The target is NGG1p interacting factor NIF3, from Actinomycetes.

Target sequence: MLVIVCFVPLSHADAVRAALAGAGAGAMGAYTACSFSSSGEGRFRPEAGSTPFVGAEGQISVVDEVRVECVCPRELARAALEAMIAAHPYEEPAYHCYEALTLADLG

Starting binder sequence: SLDEEAFAALRENARITLRRVREAYRSRDRDRALRARLRRKMEPLLRYLPILAARLGGEAEEFYEFLLREYRRYFQ

The two are predicted to dock like this:
Amino acid sequence: MLVIVCFVPLSHADAVRAALAGAGAGAMGAYTACSFSSSGEGRFRPEAGSTPFVGAEGQISVVDEVRVECVCPRELARAALEAMIAAHPYEEPAYHCYEALTLADLG
Amino acid sequence: SLDEEAFAALRENARITLRRVREAYRSRDRDRALRARLRRKMEPLLRYLPILAARLGGEAEEFYEFLLREYRRYFQ
Repeated sequence: MLVIVCFVPLSHADAVRAALAGAGAGAMGAYTACSFSSSGEGRFRPEAGSTPFVGAEGQISVVDEVRVECVCPRELARAALEAMIAAHPYEEPAYHCYEALTLADLG
Repeated sequence: SLDEEAFAALRENARITLRRVREAYRSRDRDRALRARLRRKMEPLLRYLPILAARLGGEAEEFYEFLLREYRRYFQ
């Protein structure tokens, strides 16, 4: 079981959630498109040679972002991440996956 | 639908990226690093779009064919 985590500006949070769900992330029993989102701030400094969606070269940008997380079977995770990247407005989206145990994994 | 929402976002990102590609090729800025970044942004779009095109048909299929032609024009 993987958990996909990504950080997306508020303007594109719905689109990113839709892309993840469309690739099969967030399926839990009879429920689909399951995810959790938390509001926060994204902070970054675009450097020389970047083409940022928001912000200015050399300055710390502070952007309202959503941390989106959802469970995903390992076999679907690559496609789900590619779908998320395709829907994401940033040149370099922030994301990661980690392995998680469920009740079935605990003897 | 979820596929329609994903397609709308993908199309917007593709249009923005393609505009940047066209500007980079019209300007005297021929930075290889910039072209590589723009290619990296386009490639996930081209990997996901045929999946959406198979499910939605119509406009999504036409957009995939269009974007693939533009990718080949600039990066082939």

Every structure and binding outcome described here is a computational prediction rather than a measurement.

The first candidate changes L to V at position 10, in the binder's first helix. The starting design cannot be placed reliably on the target, so the contacts of L10 are unknown. Does this variant gain or lose predicted affinity?

Result: It gains predicted affinity and becomes the best design so far. V10 rests against target A86 and A87. A shorter hydrophobic side chain may fit these small alanines more easily.

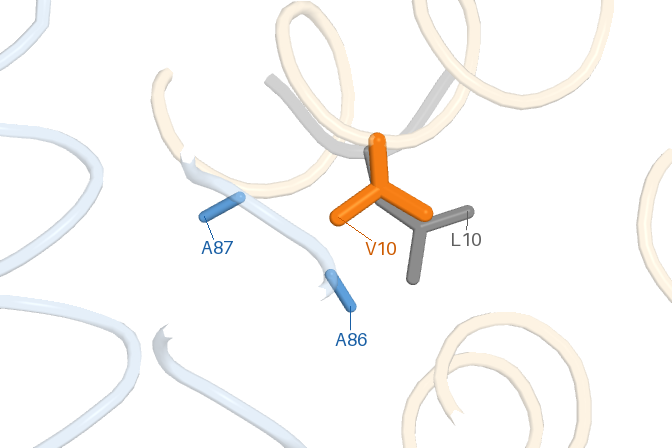
L to V at position 10 beside target A86 and A87, with the old side chain gray, the new one orange and target residues blue. In every panel, a dashed line is a polar contact in that particular model; the text follows the consensus of the predictions, so the two can differ.

Binder K41, in the second helix, grazes target E91. Does K to E at position 41 strengthen the binder's modelled hold?

Result: No, predicted binding gets far weaker, and K41 stays. The binder no longer has a reliable placement, perhaps because the new negative charge repels target E91.

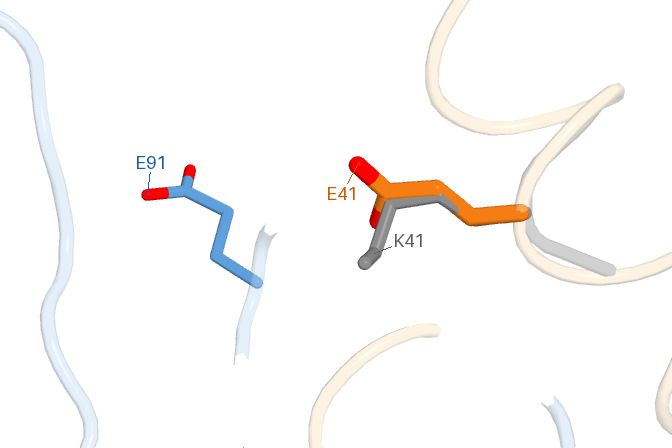
K to E at position 41, laid onto the earlier design's pose near target E91.

Binder I16, in the first helix, has no consistent target contact. Compared with the best design so far, does I to R at position 16 improve predicted binding?

Result: Yes, predicted binding improves, and R16 is kept. It hydrogen-bonds to the backbone of target P89. Arginine's length and polar tip probably let it engage a loop that isoleucine cannot.

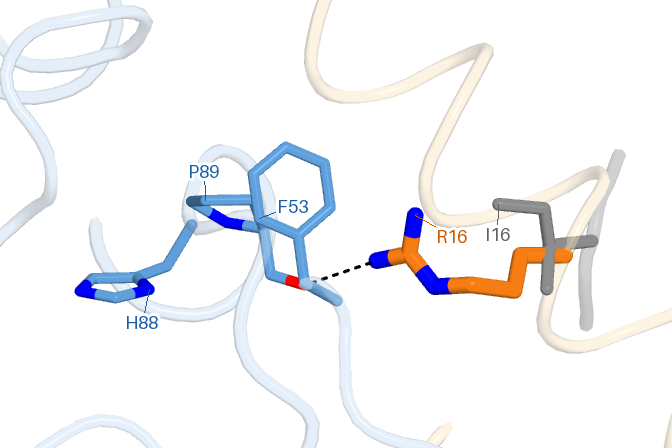
I to R at position 16, with target F53, H88 and P89.

Binder P44, in the second helix, lies against target E82 and I85. Does P to L at position 44 raise or lower predicted affinity?

Result: Neither; predicted affinity is roughly conserved, and P44 stays. Leucine keeps both contacts and adds target A86. Elsewhere, binder E5 meets target A15 while binder Y48 leaves target A19, so gains and losses may cancel.

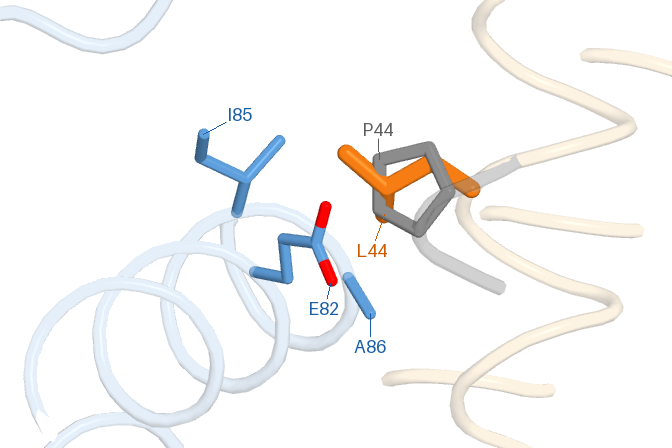
P to L at position 44, with target E82, I85 and A86.

The next candidate combines P to W at position 44 with Y to V at position 48, both in the second helix. Binder P44 touches target E82 and I85, and binder Y48 covers target A19, A83 and A86. Does the pair strengthen the modelled hold?

Result: No, predicted binding gets far weaker, and neither is kept. W44 retains proline's partners, while V48 touches target E82, A83 and A86 but misses A19. Losing the ring that spans two target helices may be costly, though tryptophan's bulk could also contribute.

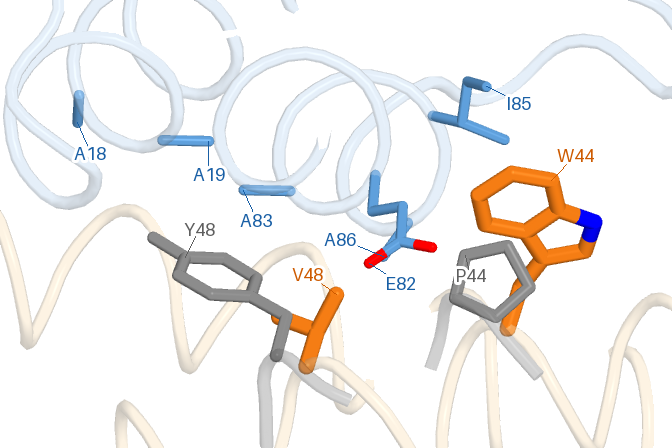
P to W at position 44 and Y to V at position 48, with target A18, A19, E82, A83, I85 and A86.

Binder E5, in the first helix, sits near target D14, another negative residue. Does E to I at position 5 improve predicted binding over the best design so far?

Result: Yes, predicted binding improves, and I5 is carried forward. It settles against target A15 and A18, probably replacing charge repulsion with useful hydrophobic contact.

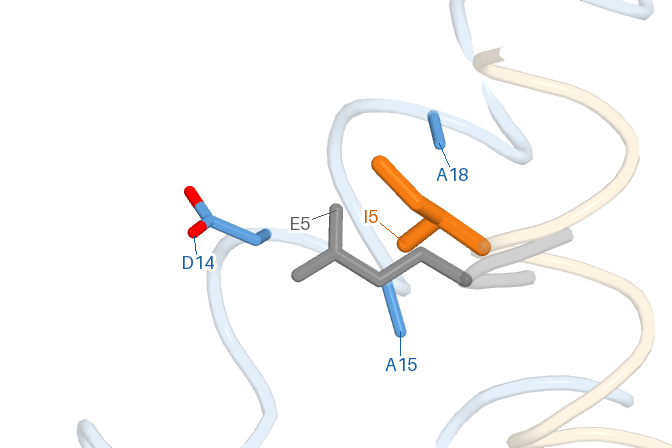
E to I at position 5, with target D14, A15 and A18.

Binder E12, in the first helix, has no regular partner, while R55, in the second, hydrogen-bonds to the backbone of target G22. With E to Q at position 12 and R to H at position 55, is predicted affinity gained or lost?

Result: The candidate loses predicted affinity and is set aside. Q12 only brushes target H12, and binder H55 makes no lasting contact. Binder I5 shifts from target A18 to D14, binder P44 picks up target E82, and binder R37 loses its bond to target G49. Histidine may be too short to replace arginine, but its effect is not isolated.

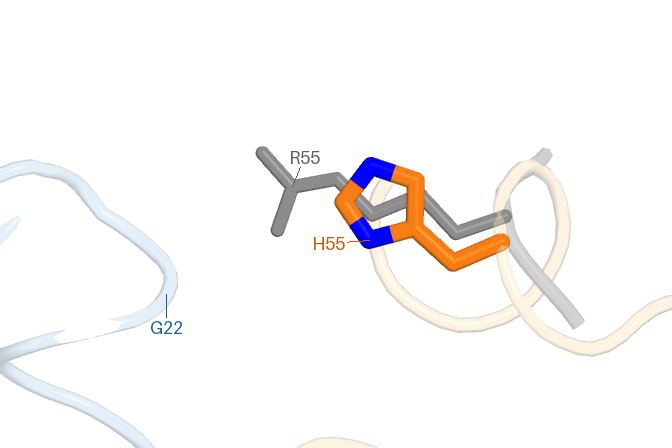
R to H at position 55, with target G22.

In the second helix, binder L45 touches target A86, and binder Y48 covers target A19, A83 and A86. Do L to V at position 45 and Y to F at position 48 strengthen the modelled hold?

Result: Yes, they strengthen predicted binding, and both are kept. Each retains its partners, while binder R40 gains a salt bridge to target E92 and binder P44 meets target E82. Trimming these side chains may let the helix sit better on the alanines, though neither substitution can be credited alone.

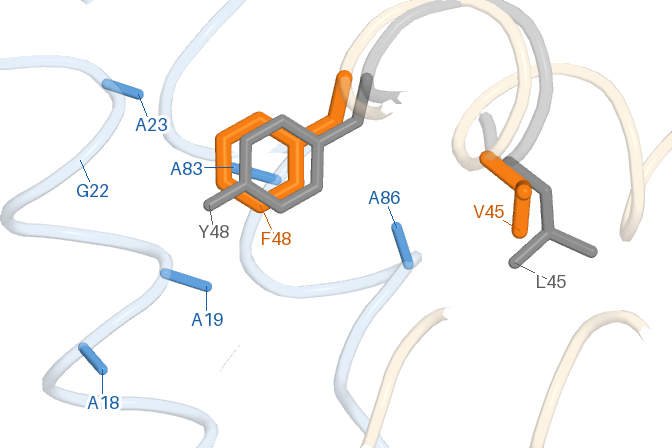
L to V at position 45 and Y to F at position 48, with target A18, A19, G22, A23, A83 and A86.

Binder R40, in the second helix, now pairs with target E92, and binder P44 touches target E82 and I85. Do R to K at position 40 and P to K at position 44 improve predicted binding?

Result: No, predicted binding declines sharply, and both are dropped. The salt bridge disappears, and K44 touches only target I85. Binder V45 and F48 lose target A86 and A19, respectively. New contacts from binder E12 to target H12 and binder R16 to target F53 do not compensate. The pattern suggests a less snug second helix.

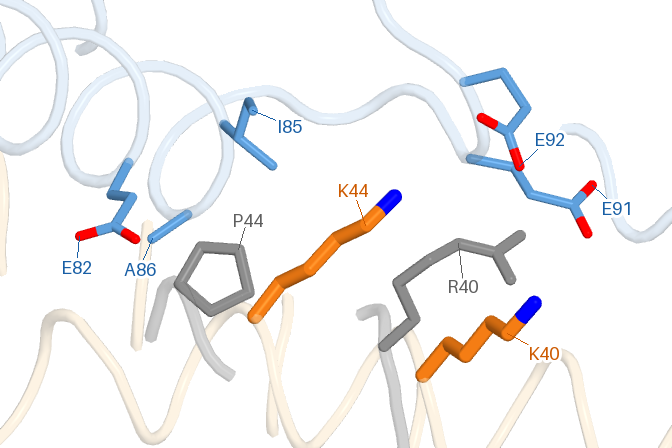
R to K at position 40 and P to K at position 44, with target E82, I85, A86, E91 and E92.

Binder K41 skims target Y90 and E91, binder R47 in the same helix leans on target E82, and binder Y71 in the third helix has no consistent contact. Do K to R at position 41, R to A at position 47 and Y to H at position 71 raise or lower predicted affinity?

Result: They raise predicted affinity, and all three are carried forward. R41 hydrogen-bonds to the backbones of target I85, H88 and Y90 and lies against I85 and E91. A47 still touches target E82, H71 remains unengaged, and binder R40 loses its salt bridge. Arginine's ability to donate hydrogen bonds in several directions is a plausible cause, although R41 is not tested alone.

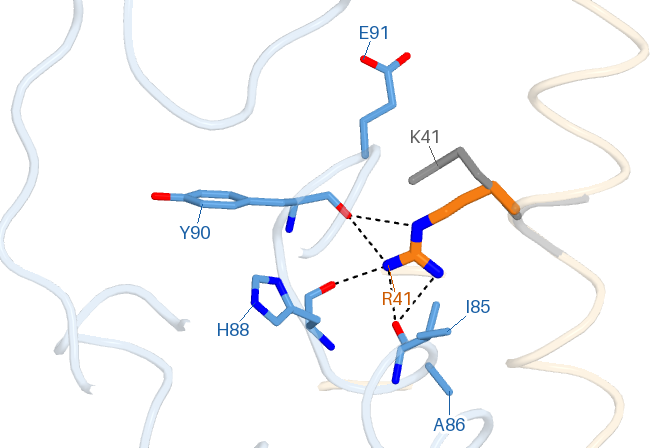
K to R at position 41, with target I85, A86, H88, Y90 and E91.

Binder L2, in the first helix, touches target A18. Binder P44 meets target E82, I85 and A86, and binder V45 also meets A86. Do L to D at position 2, P to Y at position 44 and V to K at position 45 strengthen the modelled hold?

Result: No, predicted binding gets weaker, and none is kept. All three positions retain their partners. Binder R41 gains salt bridges to target E91 and E92 but loses its bond to I85, and binder R55 settles against target G22. Binder I5 loses target A18, and binder R37 its bond to target G49. Charges beside alanines may be unfavorable, as may tyrosine's bulk.

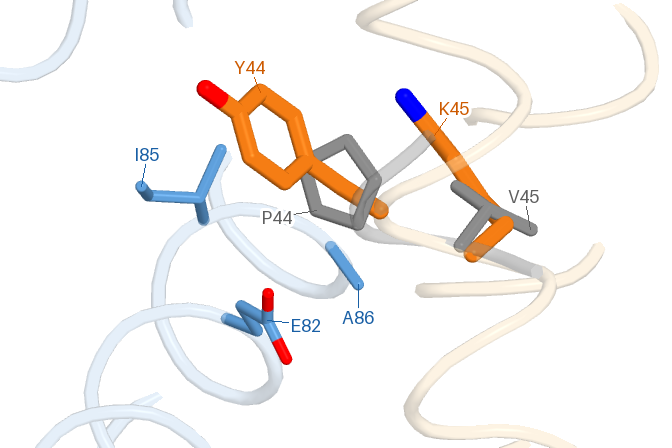
P to Y at position 44 and V to K at position 45, with target E82, I85 and A86.

Binder R20, in the first helix, touches and hydrogen-bonds to target T51, in a loop. Compared with the best design so far, does R to K at position 20 improve predicted binding?

Result: No, predicted binding is on a par, and R20 stays. Lysine keeps both interactions and adds a bond to the T51 backbone, while binder R16 reaches target F53. Either long, positive side chain seems adequate.

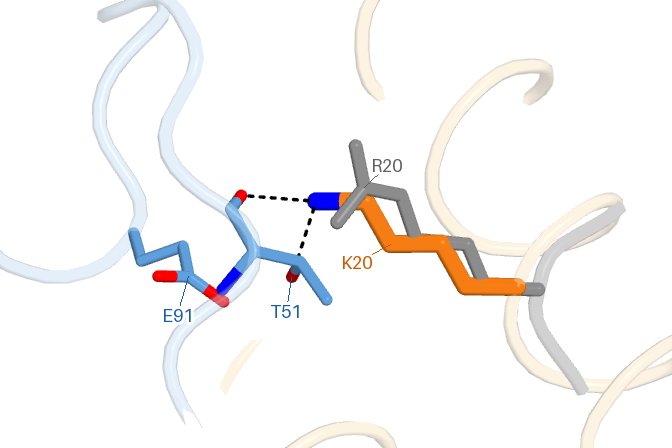
R to K at position 20, with target T51 and E91.

Binder R55 hydrogen-bonds to the backbone of target G22. Does the variant with R to L at position 55 gain or lose predicted affinity?

Result: It loses predicted affinity, so R55 remains. Leucine only grazes target G22, and its side chain cannot donate a hydrogen bond. Together with the histidine candidate, this suggests that the bond matters.

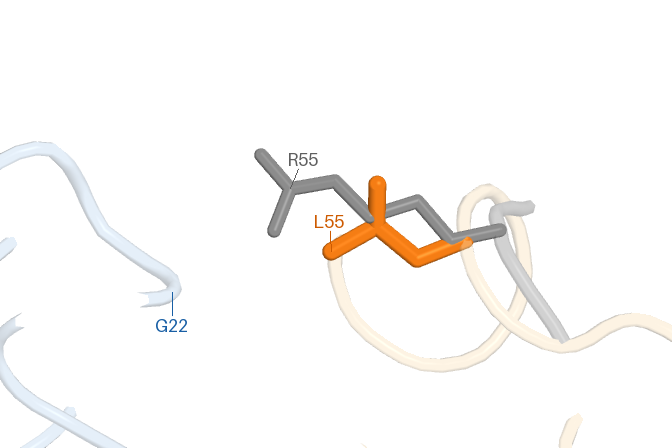
R to L at position 55, with target G22.

Binder A6, in the first helix, nestles against target A18 and A19, while binder I51, in the second, has no regular partner. Do A to M at position 6 and I to H at position 51 strengthen the modelled hold?

Result: No, predicted binding gets far weaker, and both are discarded. M6 touches the same alanines and H51 finds no partner, but binder I5, P44 and F48 lose target A18, A86 and A19, respectively. Methionine may wedge the surfaces apart, though an effect of histidine cannot be excluded.

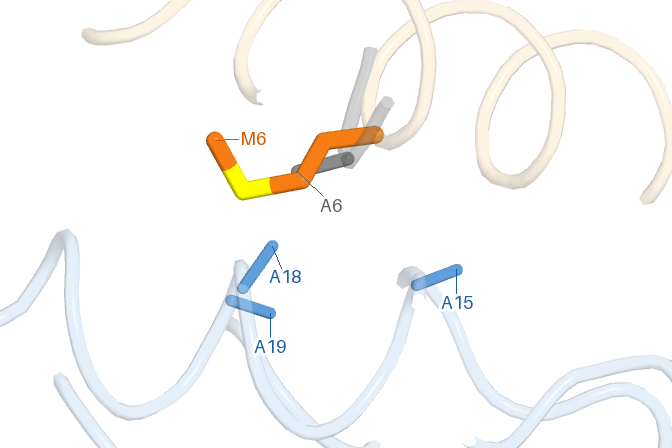
A to M at position 6, with target A15, A18 and A19.

Binder R37, in the second helix, hydrogen-bonds to the backbone of target G49. Does R to Q at position 37 improve predicted binding?

Result: No, predicted binding is comparable, and R37 stays. Glutamine gives up the bond and only brushes target E91 and E92, suggesting that this loop contact contributes little.

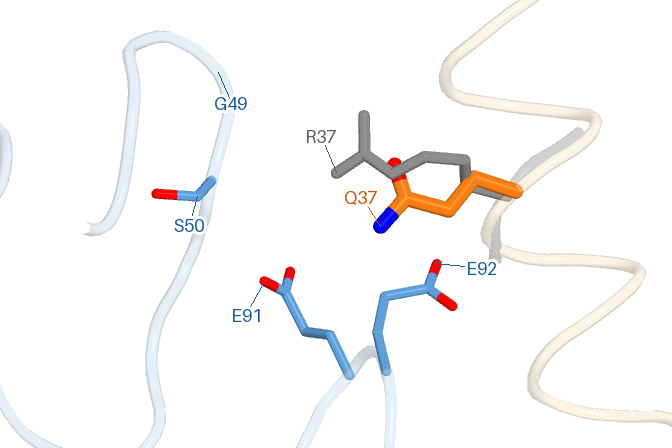
R to Q at position 37, with target G49, S50, E91 and E92.

Binder L34, in the second helix, makes no lasting target contact. Does L to E at position 34 raise or lower predicted affinity?

Result: Neither; predicted affinity is about the same, and L34 stays. Glutamate also finds no partner, which probably explains why its charge is tolerated.

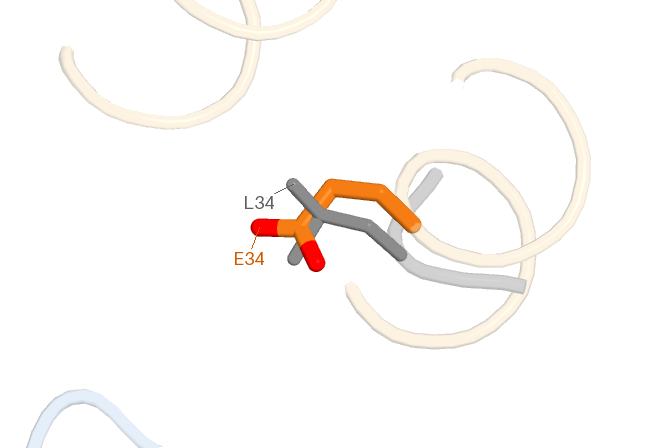
L to E at position 34, with no target residue near enough to be drawn.

Binder D31 lies in a loop and has no consistent target partner. Does D to Q at position 31 strengthen the modelled hold?

Result: No, predicted binding stays roughly where it was, and D31 is retained. Glutamine is equally unengaged, so the charge here appears to matter little.

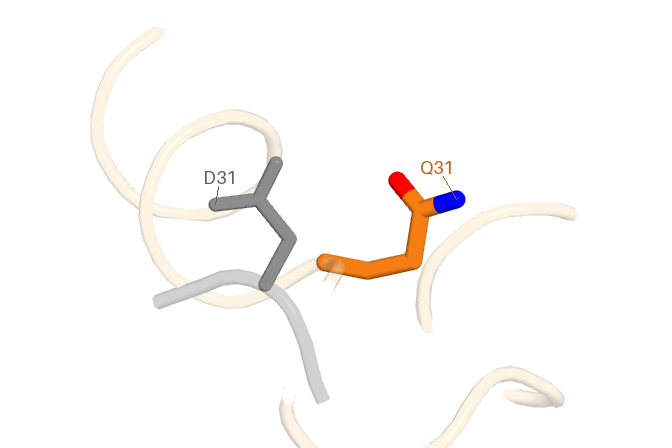
D to Q at position 31, with no target residue close enough to show.

Binder A33, in the second helix, has no regular contact, while binder P44 rests on target E82, I85 and A86. Do A to E at position 33 and P to Y at position 44 improve predicted binding over the best design so far?

Result: No, predicted binding declines, and neither is kept. E33 finds no partner, Y44 touches only target I85, and binder R41 loses both its bond and its close fit to I85. The large ring may disturb the nearby arginine, although it is not tested separately.

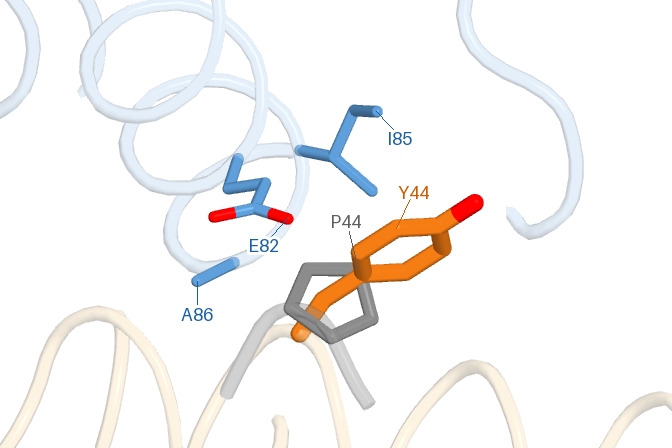
P to Y at position 44, with target E82, I85 and A86.

The best design overall carries I5, V10, R16, R41, V45, A47, F48 and H71. Its interface is modelled with confidence, and it is predicted to bind far better than the starting design.

Final binder sequence: SLDEIAFAAVRENARRTLRRVREAYRSRDRDRALRARLRRRMEPVLAFLPILAARLGGEAEEFYEFLLREHRRYFQ

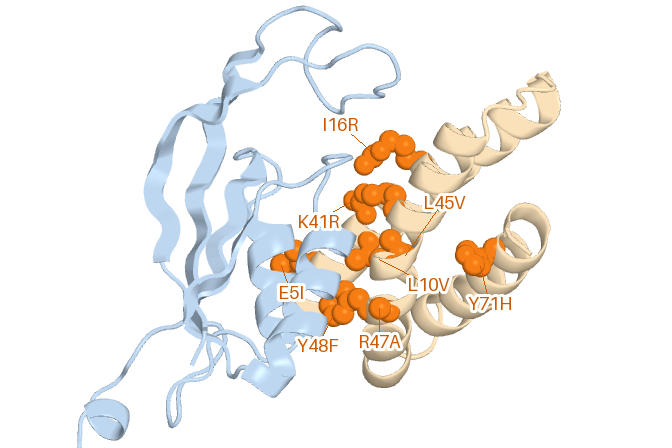
The whole final complex, with the target pale blue, the binder pale orange and side chains that differ from the start as orange spheres.

The predictions favor a close hydrophobic fit over the target's alanine-rich helices. Binder L2, I5 and a small A6 cover the patch formed by target A15, A18 and A19. Compact binder residues A9, V10, P44, V45 and A47 cover target E82, I85, A86 and A87, and the ring of binder F48 spans both helices. Leucine is also tolerated at position 44.

Around this core, the predictions favor polar side chains that reach the target's backbone: binder R41 to target I85, H88 and Y90, binder N13 to target A86 and H88, and binder R55 to target G22. Arginine is favored over isoleucine at binder position 16, although its bond to target P89 is not among the final contacts. Arginine or lysine serves at position 20, and positions 31, 34 and 37 tolerate the substitutions tried.

The predictions disfavor a negative charge at binder position 5 or 41 and the loss of arginine at 55. On the less direct evidence of combined substitutions, they also argue against bulk at 6, aromatic rings or lysine at 44, charges at 2 and 45, and a small side chain at 48.